PTS system lactose-specific EIIA component, from Vagococcus: MDQQMQAFQIIAKAGDAFSKQMEAISLAGDNQFEKAEELLESAKEDLNAAHQVQTDILTAEAQGTPMETTPIIVHAQDHLTKAMMGDFFVREQIKLYKRIEKLENK

Starting antibody Fv, heavy chain (HC) and light chain (LC), each numbered sequentially: VH: QVQLQQSGAELVRPGTSVKVSCKASGYIFTFYRMEWIKQRPGQGLEWIGVIIPEEDLMNYNEKFRVKATLTADKSSSTAYMQLSSLTSDDSAVYFCARGSQEYWGQGTLVTVSA VL: DIVMTQAAPSVPVTPGESVSISCRSSKSLQQKNVKPQLFWFLQRPGQSPQVLIYRADTKASGVPDRFSGSGSGTAFTLRISRVEAEDVGVYYCMQDLEVPITFGSGTRLEIK

Here is the predicted structure of the unmutated complex.
């Protein structure tokens, strides 16, 4: 399978996920929690799709189809890792914003 | 309030080039990739390619690899598509669309006439 | 390239009736534990396409409940219950599982 196409798909979908995670933080900072949660669910779907491309690569390697390590593949891993960690940290940060809203209101 | 404002219609001669712009507002331009789609009159949609402005990284449909060049200017939040060596087959409406095709520009009509 | 096929180029409908529009892909759009990467768009006359359905079955914001999507693998359906005059236009399916992104040829919804 075309490694450049796989790398591009990871970059695109993980990038979409991370961008939505960053917008969700901004929405949550403005107390728009429902919109922030909707955006995070959409980001999760993008992240799942990106992760599946990586899983397909690992499955092919385990079945004896060697892959070439190229700069674009390495760059794709950076995007995937960033979005995976982003999902966790953004959800925790939203919890903090919800606690701040409660304190501001009473 | 996401808006993609495309440049106006173009009437051009065969063998020349044209550059279509797509100015983004209402979101952080570098957060999303920009895609370009061709629609000839009375026909369907063809994907031309995509640019990821943050990365300055492009991927093209092979059909358009020589025909189209995608660029982006982060400082003006504007994506560009240049079409070269124009022929009558390039007469179409061209759309920009933000990643996942959630938001589309209004389209730019390009007419290639002798 | 993944070929997207919409067998019916047009579908006539009487307002108030229900209609289904079919789309088939040359390759499965289903991945394990991932929703199908299949999308539906409506292009009304003189307008840009607008997204109706994400990932086979998820309505976009602001899309009426009479629109629904279903399907998996290589076969997908857009259903419009109780068609209204504003629903006239061309419906496209699209896949973004693989680049190049590809669209179906479109199905025109026409009022009888």
């Amino acid at each position: 399978m075309d490694q450049q196409m796989q790398a591009f798909q990871i970059i695109a979908k993980a990038g979409d996920a991370f961008s939505k995670q960053m917008e969700a933080i901004s929405l949550a900072g403005d107390n728009q929690f429902e919109k922030a949660e909707e955006l995070l669910e959409s980001a999760k779907e993008d992240l799942n799709a990106a992760h599946q491309v990586q899983t397909d690569i690992l499955t092919a390697e385990a079945q004896g189809t060697p892959m070439e390590t190229t700069p674009i593949i390495v760059h794709a891993q950076d995007h995937l890792t960033k979005a995976m960690m982003g999902d966790f940290f953004v959800r925790e940060q939203i919890k903090l914003y919800k606690r701040i809203e409660k304190l501001e209101n009473k | 309030q996401v808006q993609l404002q495309q440049s106006g219609a173009e009437l051009v001669r065969p063998g020349t080039s044209v550059k279509v712009s797509c100015k983004a507002s209402g979101y952080i331009f570098t957060f999303y990739r920009m895609e370009w789609i061709k629609q000839r009159p009375g026909q369907g949609l063809e994907w031309i390619g995509v640019i990821i402005p943050e990365e300055d990284l492009m991927n093209y449909n092979e059909k358009f690899r020589v025909k189209a060049t995608l660029t982006a200017d982060k400082s003006s939040s504007t994506a560009y598509m240049q079409l070269s060596s124009l022929t009558s087959d390039d007469s179409a409406v061209y759309f920009c669309a933000r990643g996942s095709q959630e938001y589309w520009g209004q389209g730019t009509l390009v007419t290639v006439s002798a | 390239d993944i070929v997207m096929t919409q067998a019916a180029p047009s579908v006539p409908v009487t307002p108030g009736e229900s209609v289904s529009i079919s789309c088939r892909s040359s390759k499965s759009l289903q991945q394990k534990n991932v929703k199908p990467q299949l999308f539906w768009f409506l292009q009304r006359p003189g307008q840009s396409p607008q997204v109706l359905i994400y990932r086979a079955d998820t309505k976009a914001s602001g899309v009426p409940d009479r629109f629904s999507g279903s399907g998996s693998g290589t076969a997908f359906t857009l259903r419009i219950s109780r068609v209204e005059a504003e629903d006239v236009g061309v419906y496209y399916c699209m896949q973004d599982l693989e680049v190049p992104i590809t669209f179906g040829s479109g199905t025109r919804l026409e009022i009888k």

Structures and binding effects alike are computed, not measured: each effect is a call based on how a structure prediction model scores the interface.

**LC V34→Q**

The first mutant carries one substitution in CDR-L1, LC V34→Q. In the starting design, V34 is a small nonpolar residue resting against target residues N48, A49 and Q52.

The substitution is predicted to be deleterious, and the starting design remains the current lead. The model cannot place Q34 with confidence, so its new contacts are unknown. A plausible reason is that glutamine is both longer and more polar than valine, and so fits poorly in a space that valine fills compactly.

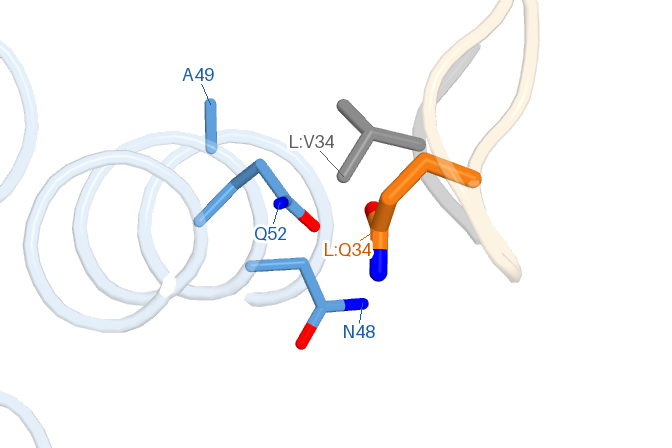
Close-up of LC V34→Q with target residues N48, A49 and Q52; the old side chain is gray, the new one orange and the target's residues blue. Here and below, any dashes link polar atoms that lie close in one sampled model; the text counts only contacts that most of the models share.

**LC V34→S**

The same position is changed again, this time to a smaller polar residue: LC V34→S. The valine being replaced still touches target N48, A49 and Q52.

This mutant is predicted to be neutral, and the current lead does not change. S34 keeps only the contact with N48, while the backbone of neighboring LC N33 gains an H-bond to target Q52. That new bond may offset the lost packing. Serine's small size probably also makes it easy to accommodate.

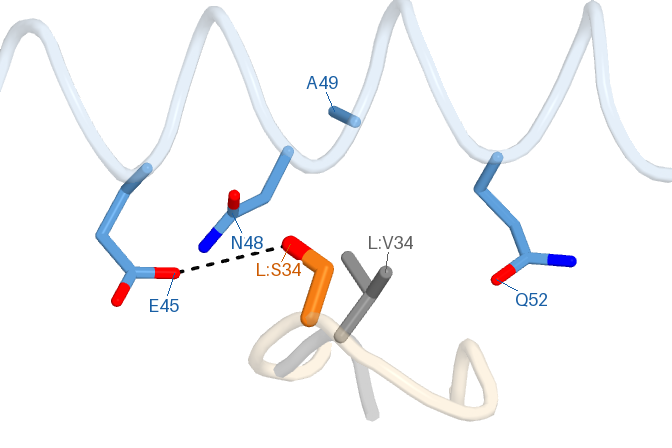
Close-up of LC V34→S with target residues E45, N48, A49 and Q52.

**HC N59→H**

Attention moves to CDR-H2 and the substitution HC N59→H. In the current lead, N59 lies against the aromatic ring of target F8.

The calculation finds no real difference, so N59 stays. H59 lies against F8 just as asparagine does. Histidine brings an aromatic ring of its own, but the predicted contacts show no additional partner for it, which fits the flat result.

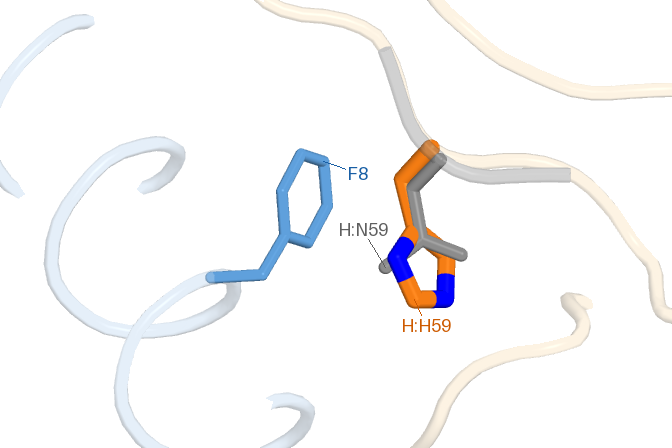
Close-up of HC N59→H with target residue F8.

**LC P100→Q**

Near the end of CDR-L3, the substitution is LC P100→Q. Proline at this position has no steady contact with the target.

The mutant is predicted to bind more tightly, and it becomes the current lead, carrying Q100 forward. Q100 now packs against target M5. Nearby, HC N59 also reaches M5, and LC V99 settles against F8 and Q9. Because this is a single substitution, the predicted gain belongs to it. The likely reason is that a flexible side chain reaches a target surface that proline leaves uncovered.

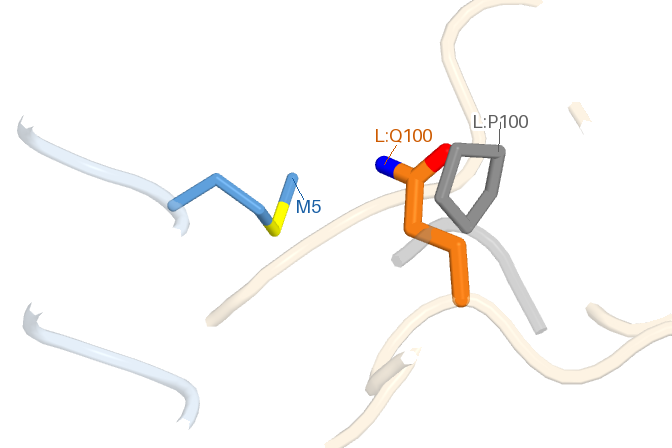
Close-up of LC P100→Q with target residue M5.

**HC R33→W + LC D96→H + LC V99→A**

Three substitutions arrive together. HC R33, in CDR-H1, forms a salt bridge with target D16, packs against A12 and H-bonds to its backbone, though it also sits near the like-charged K13. LC D96, in CDR-L3, pairs with K13 through a salt bridge and a backbone H-bond. LC V99 packs on F8 and Q9 and makes a backbone H-bond to Q9. They become W33, H96 and A99.

The calculation strongly disfavors this mutant, with a large predicted loss, and the current lead stands. None of the three new residues is placed with confidence. The mutant gives up the charges facing D16 and K13 and trims a nonpolar side chain beside F8; any of these could contribute, and the trial cannot separate them.

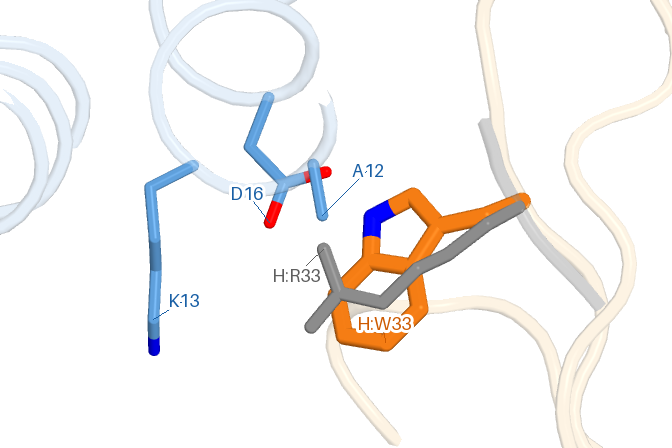
Close-up of HC R33→W, the mutant laid onto the earlier design's pose, with target residues A12, K13 and D16.

**HC Y32→H + LC D96→N + LC L97→E**

HC Y32, in CDR-H1, packs on target S19 and E23 and H-bonds to E23. LC D96 holds K13 by a salt bridge and a backbone H-bond, and the backbone of LC L97 H-bonds to Q9. The substitutions are Y32→H, D96→N and L97→E.

Together they are predicted to bind more weakly, and none is kept. H32 contacts S19 but loses E23. N96 still H-bonds to K13 but, being uncharged, cannot form the salt bridge. E97 retains the backbone H-bond to Q9. A few contacts appear elsewhere, including HC I52 on I11, without rescuing the prediction. Weaker engagement of the charged residues E23 and K13 is a reasonable explanation, though the share of each substitution is unknown.

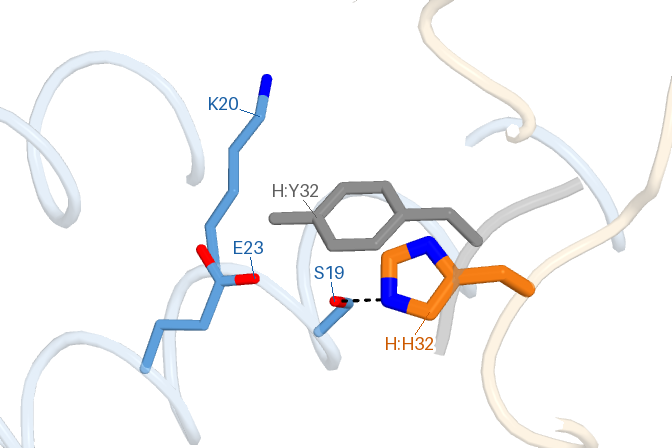
Close-up of HC Y32→H with target residues S19, K20 and E23.

**HC F31→L + LC K35→R**

HC F31, in CDR-H1, packs on target S19 and M22, and its backbone H-bonds to S19. LC K35, in CDR-L1, packs on E45 and makes a backbone H-bond to it. The pair of substitutions is F31→L and K35→R.

A predicted gain follows, and both substitutions enter the current lead. L31 keeps the backbone H-bond to S19 and packs on F18 and M22. R35 keeps its earlier contacts with E45 and adds a salt bridge to it. This extra pairing of opposite charges may explain much of the benefit, but the effect of leucine is not isolated.

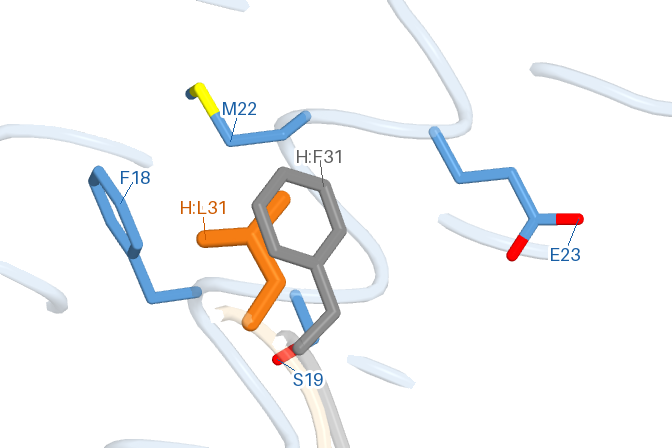
Close-up of HC F31→L with target residues F18, S19, M22 and E23.

**HC L57→E + LC V34→M**

HC L57, in CDR-H2, packs on target F8. LC V34 now touches E45, N48 and A49. The substitutions are L57→E, which introduces a negative charge, and V34→M, which lengthens a nonpolar side chain.

The mutant is predicted to be damaging, and the current lead is unchanged. Both new residues still touch the same target residues as before; the only listed loss is the backbone H-bond from LC N33 to N48. The contacts therefore explain little. One possibility is that a charged side chain is poorly suited to a place beside the nonpolar F8.

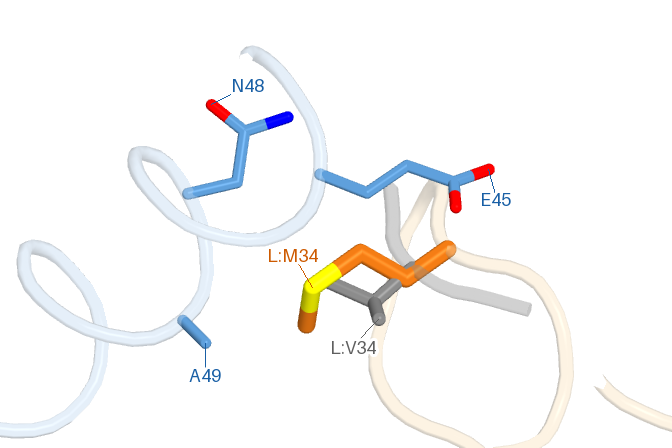
Close-up of LC V34→M with target residues E45, N48 and A49.

**HC L31→Y**

Position 31 of the heavy chain returns alone, as HC L31→Y. Leucine here packs on target F18 and M22, with its backbone H-bonded to S19.

The substitution is predicted to be tolerated, with no clear change, so L31 remains. Y31 keeps the backbone H-bond and the packing on M22, but exchanges F18 for S19. Next to it, HC Y32 gains packing on E23. The site seems able to accept either a branched nonpolar side chain or an aromatic one, as long as M22 stays covered.

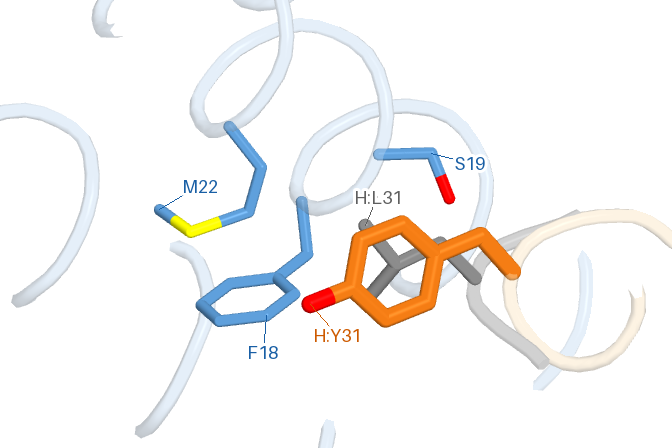
Close-up of HC L31→Y with target residues F18, S19 and M22.

**HC R33→E + LC R55→A**

Two arginines are replaced. HC R33 packs on target A12 and forms a salt bridge with D16, with K13 close by. LC R55, in CDR-L2, packs on E45 and forms salt bridges with E45 and D46, although it lies near the like-charged K20. The substitutions are R33→E and R55→A.

A large predicted loss results, and both arginines stay. Neither E33 nor A55 has a confident placement. Glutamate would bring a negative charge toward the negative D16, while alanine has no charge to offer E45 and D46. Both effects point the same way, so the loss cannot be divided between them.

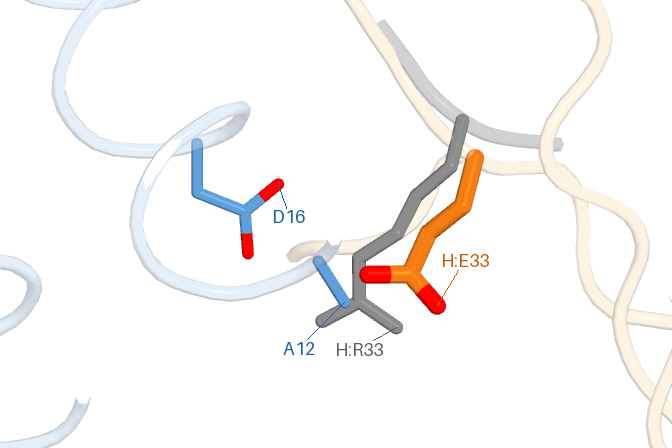
Close-up of HC R33→E with target residues A12 and D16.

**HC E55→D + LC V34→N**

HC E55, in CDR-H2, H-bonds to target H75 and H79 and packs on both. LC V34 packs on E45, N48 and A49. The substitutions are E55→D, which shortens an acid, and V34→N, which introduces a compact amide.

This mutant is favored by the calculation and becomes the current lead, with D55 and N34 carried forward. D55 keeps both histidine H-bonds. The N34 side chain H-bonds to N48 and to the backbone of E45. Some contacts vanish elsewhere, among them the salt bridge between LC D96 and K13. The new H-bonds of N34 are the likeliest source of the gain, but the two substitutions are not tested apart.

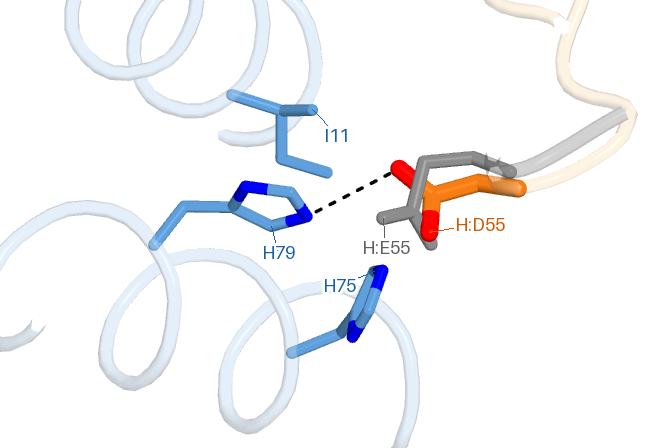
Close-up of HC E55→D with target residues I11, H75 and H79.

**LC Q31→Y + LC N34→K**

Both substitutions lie in CDR-L1. LC Q31 packs on target A49, and LC N34 makes its H-bonds to N48 and the E45 backbone while packing on E45. They become Y31 and K34.

The pair is predicted to bind more weakly, so Q31 and N34 are retained. Y31 covers both A49 and Q52, yet K34 has only marginal contact with N48, and the backbone H-bond from LC R35 to E45 disappears. Losing the H-bonds of N34 probably outweighs the broader reach of tyrosine, though Y31 alone is not tested.

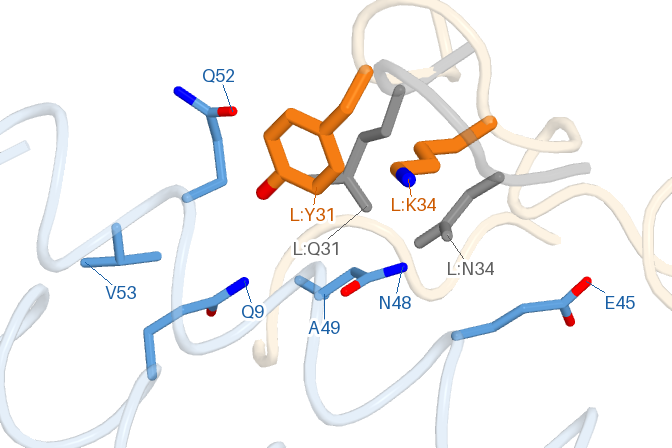
Close-up of LC Q31→Y and LC N34→K with target residues Q9, E45, N48, A49, Q52 and V53.

**HC R33→K + LC Q31→I + LC R35→K**

HC R33 packs on target A12 and bridges to D16; LC Q31 packs on A49; LC R35 packs on E45, forms a salt bridge with it and adds a backbone H-bond. The substitutions are R33→K, Q31→I and R35→K.

Overall the mutant is predicted to be neutral, and the current lead is kept. K33 preserves the salt bridge with D16, and I31 extends over A49 and Q52. K35, however, keeps only its backbone H-bond to E45, and LC R55 loses its salt bridge with D46. Gains and losses may simply cancel.

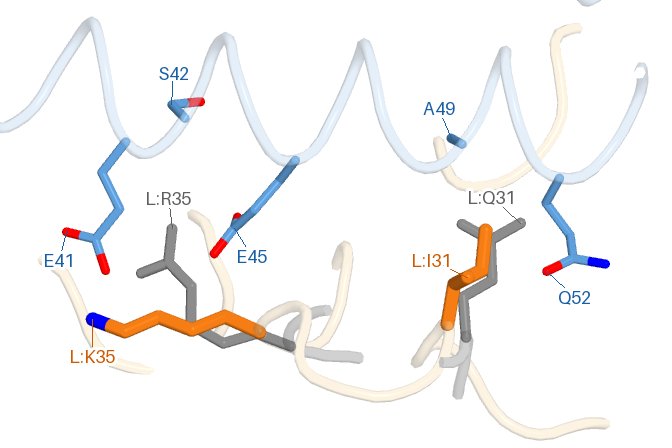
Close-up of LC Q31→I and LC R35→K with target residues E41, S42, E45, A49 and Q52.

**HC R33→K + LC Q31→I + LC E98→L**

R33→K and Q31→I appear again, now with R35 left intact and LC E98→L added in CDR-L3. The old residues at 33 and 31 have the contacts just described; E98 makes only slight contact with target M1 and Q9.

The combination is predicted to be advantageous, and all three substitutions join the current lead. K33 again bridges to D16, I31 again covers A49 and Q52, and L98 packs on Q9 and K13. The backbone H-bonds of LC L97 and V99 to Q9 are lost. Compared with the previous mutant, the difference could come from keeping R35, from adding L98, or from both.

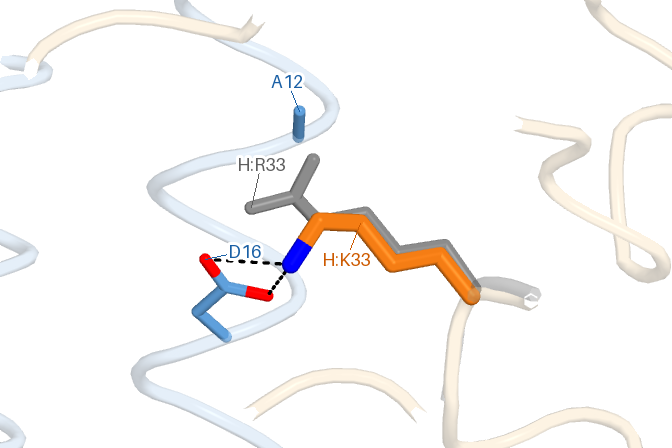
Close-up of HC R33→K with target residues A12 and D16.

**HC Y32→F + LC L98→E**

HC Y32 packs on target S19 and H-bonds to E23, while LC L98 packs on Q9 and K13. The substitutions are Y32→F, which removes a hydroxyl, and L98→E, which restores the earlier glutamate.

The result is predicted to be about even, so neither is adopted. F32 packs on S19 and E23 without the H-bond. E98 has little contact beyond a light touch on Q9, but the backbone H-bonds of LC L97 and V99 to Q9 return, which may compensate.

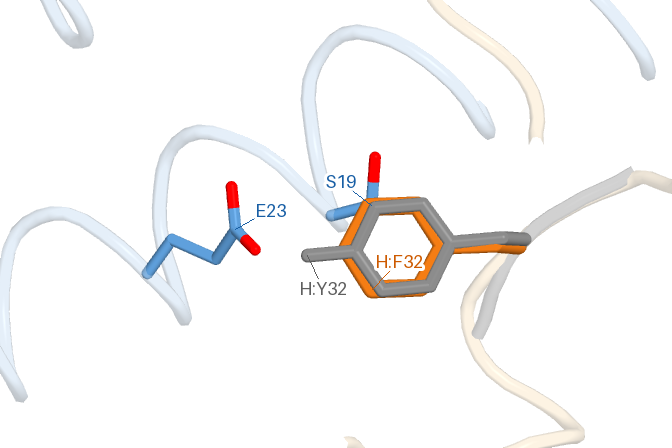
Close-up of HC Y32→F with target residues S19 and E23.

**Final design**

The best design overall is the mutant that brought in K33, I31 and L98, on top of Q100, L31, R35, D55 and N34. It is predicted to bind far more tightly than the starting design.

Final antibody Fv, HC and LC: VH: QVQLQQSGAELVRPGTSVKVSCKASGYIFTLYKMEWIKQRPGQGLEWIGVIIPEDDLMNYNEKFRVKATLTADKSSSTAYMQLSSLTSDDSAVYFCARGSQEYWGQGTLVTVSA VL: DIVMTQAAPSVPVTPGESVSISCRSSKSLQIKNNRPQLFWFLQRPGQSPQVLIYRADTKASGVPDRFSGSGSGTAFTLRISRVEAEDVGVYYCMQDLLVQITFGSGTRLEIK

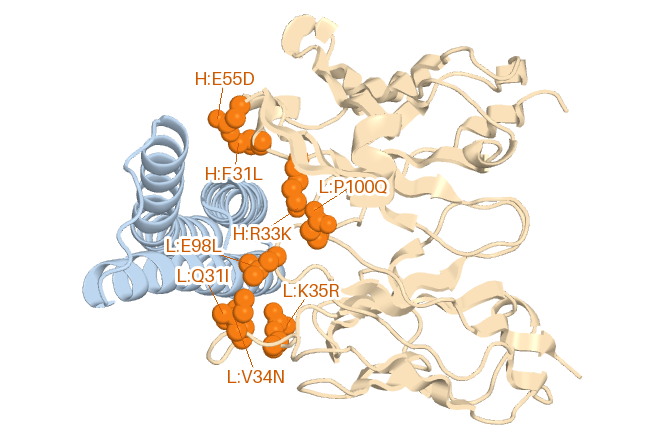
The whole final complex, with the target pale blue, the binder pale orange and the side chains that differ from the start shown as orange spheres.

**What this target wants from a binder**

The predictions favor a nonpolar surface around target F8, supplied by HC V50, I52 and L57 and LC V99, with LC Q100 extending it to M5. Q100 is the one gain traced to a single substitution. Charge at HC L57 and trimming of LC V99 occur only in losing combinations, so both are best avoided, with some doubt.

HC 33 calls for a positive side chain facing D16: arginine and lysine both serve, whereas tryptophan and glutamate appear only in mutants with large predicted losses. Positive residues also suit LC 35 and 55, near E41, E45 and D46. At HC 55, a short acid can hold H75 and H79.

LC 34 favors a compact side chain, with asparagine the most promising. Glutamine alone is disfavored, and methionine and lysine fall in losing pairs. HC 31 accepts leucine or tyrosine, and LC 31 accepts isoleucine. LC D96 is safest left alone, since both mutants that change it lose, though never by that change alone. The value of leucine at LC 98 remains unsettled.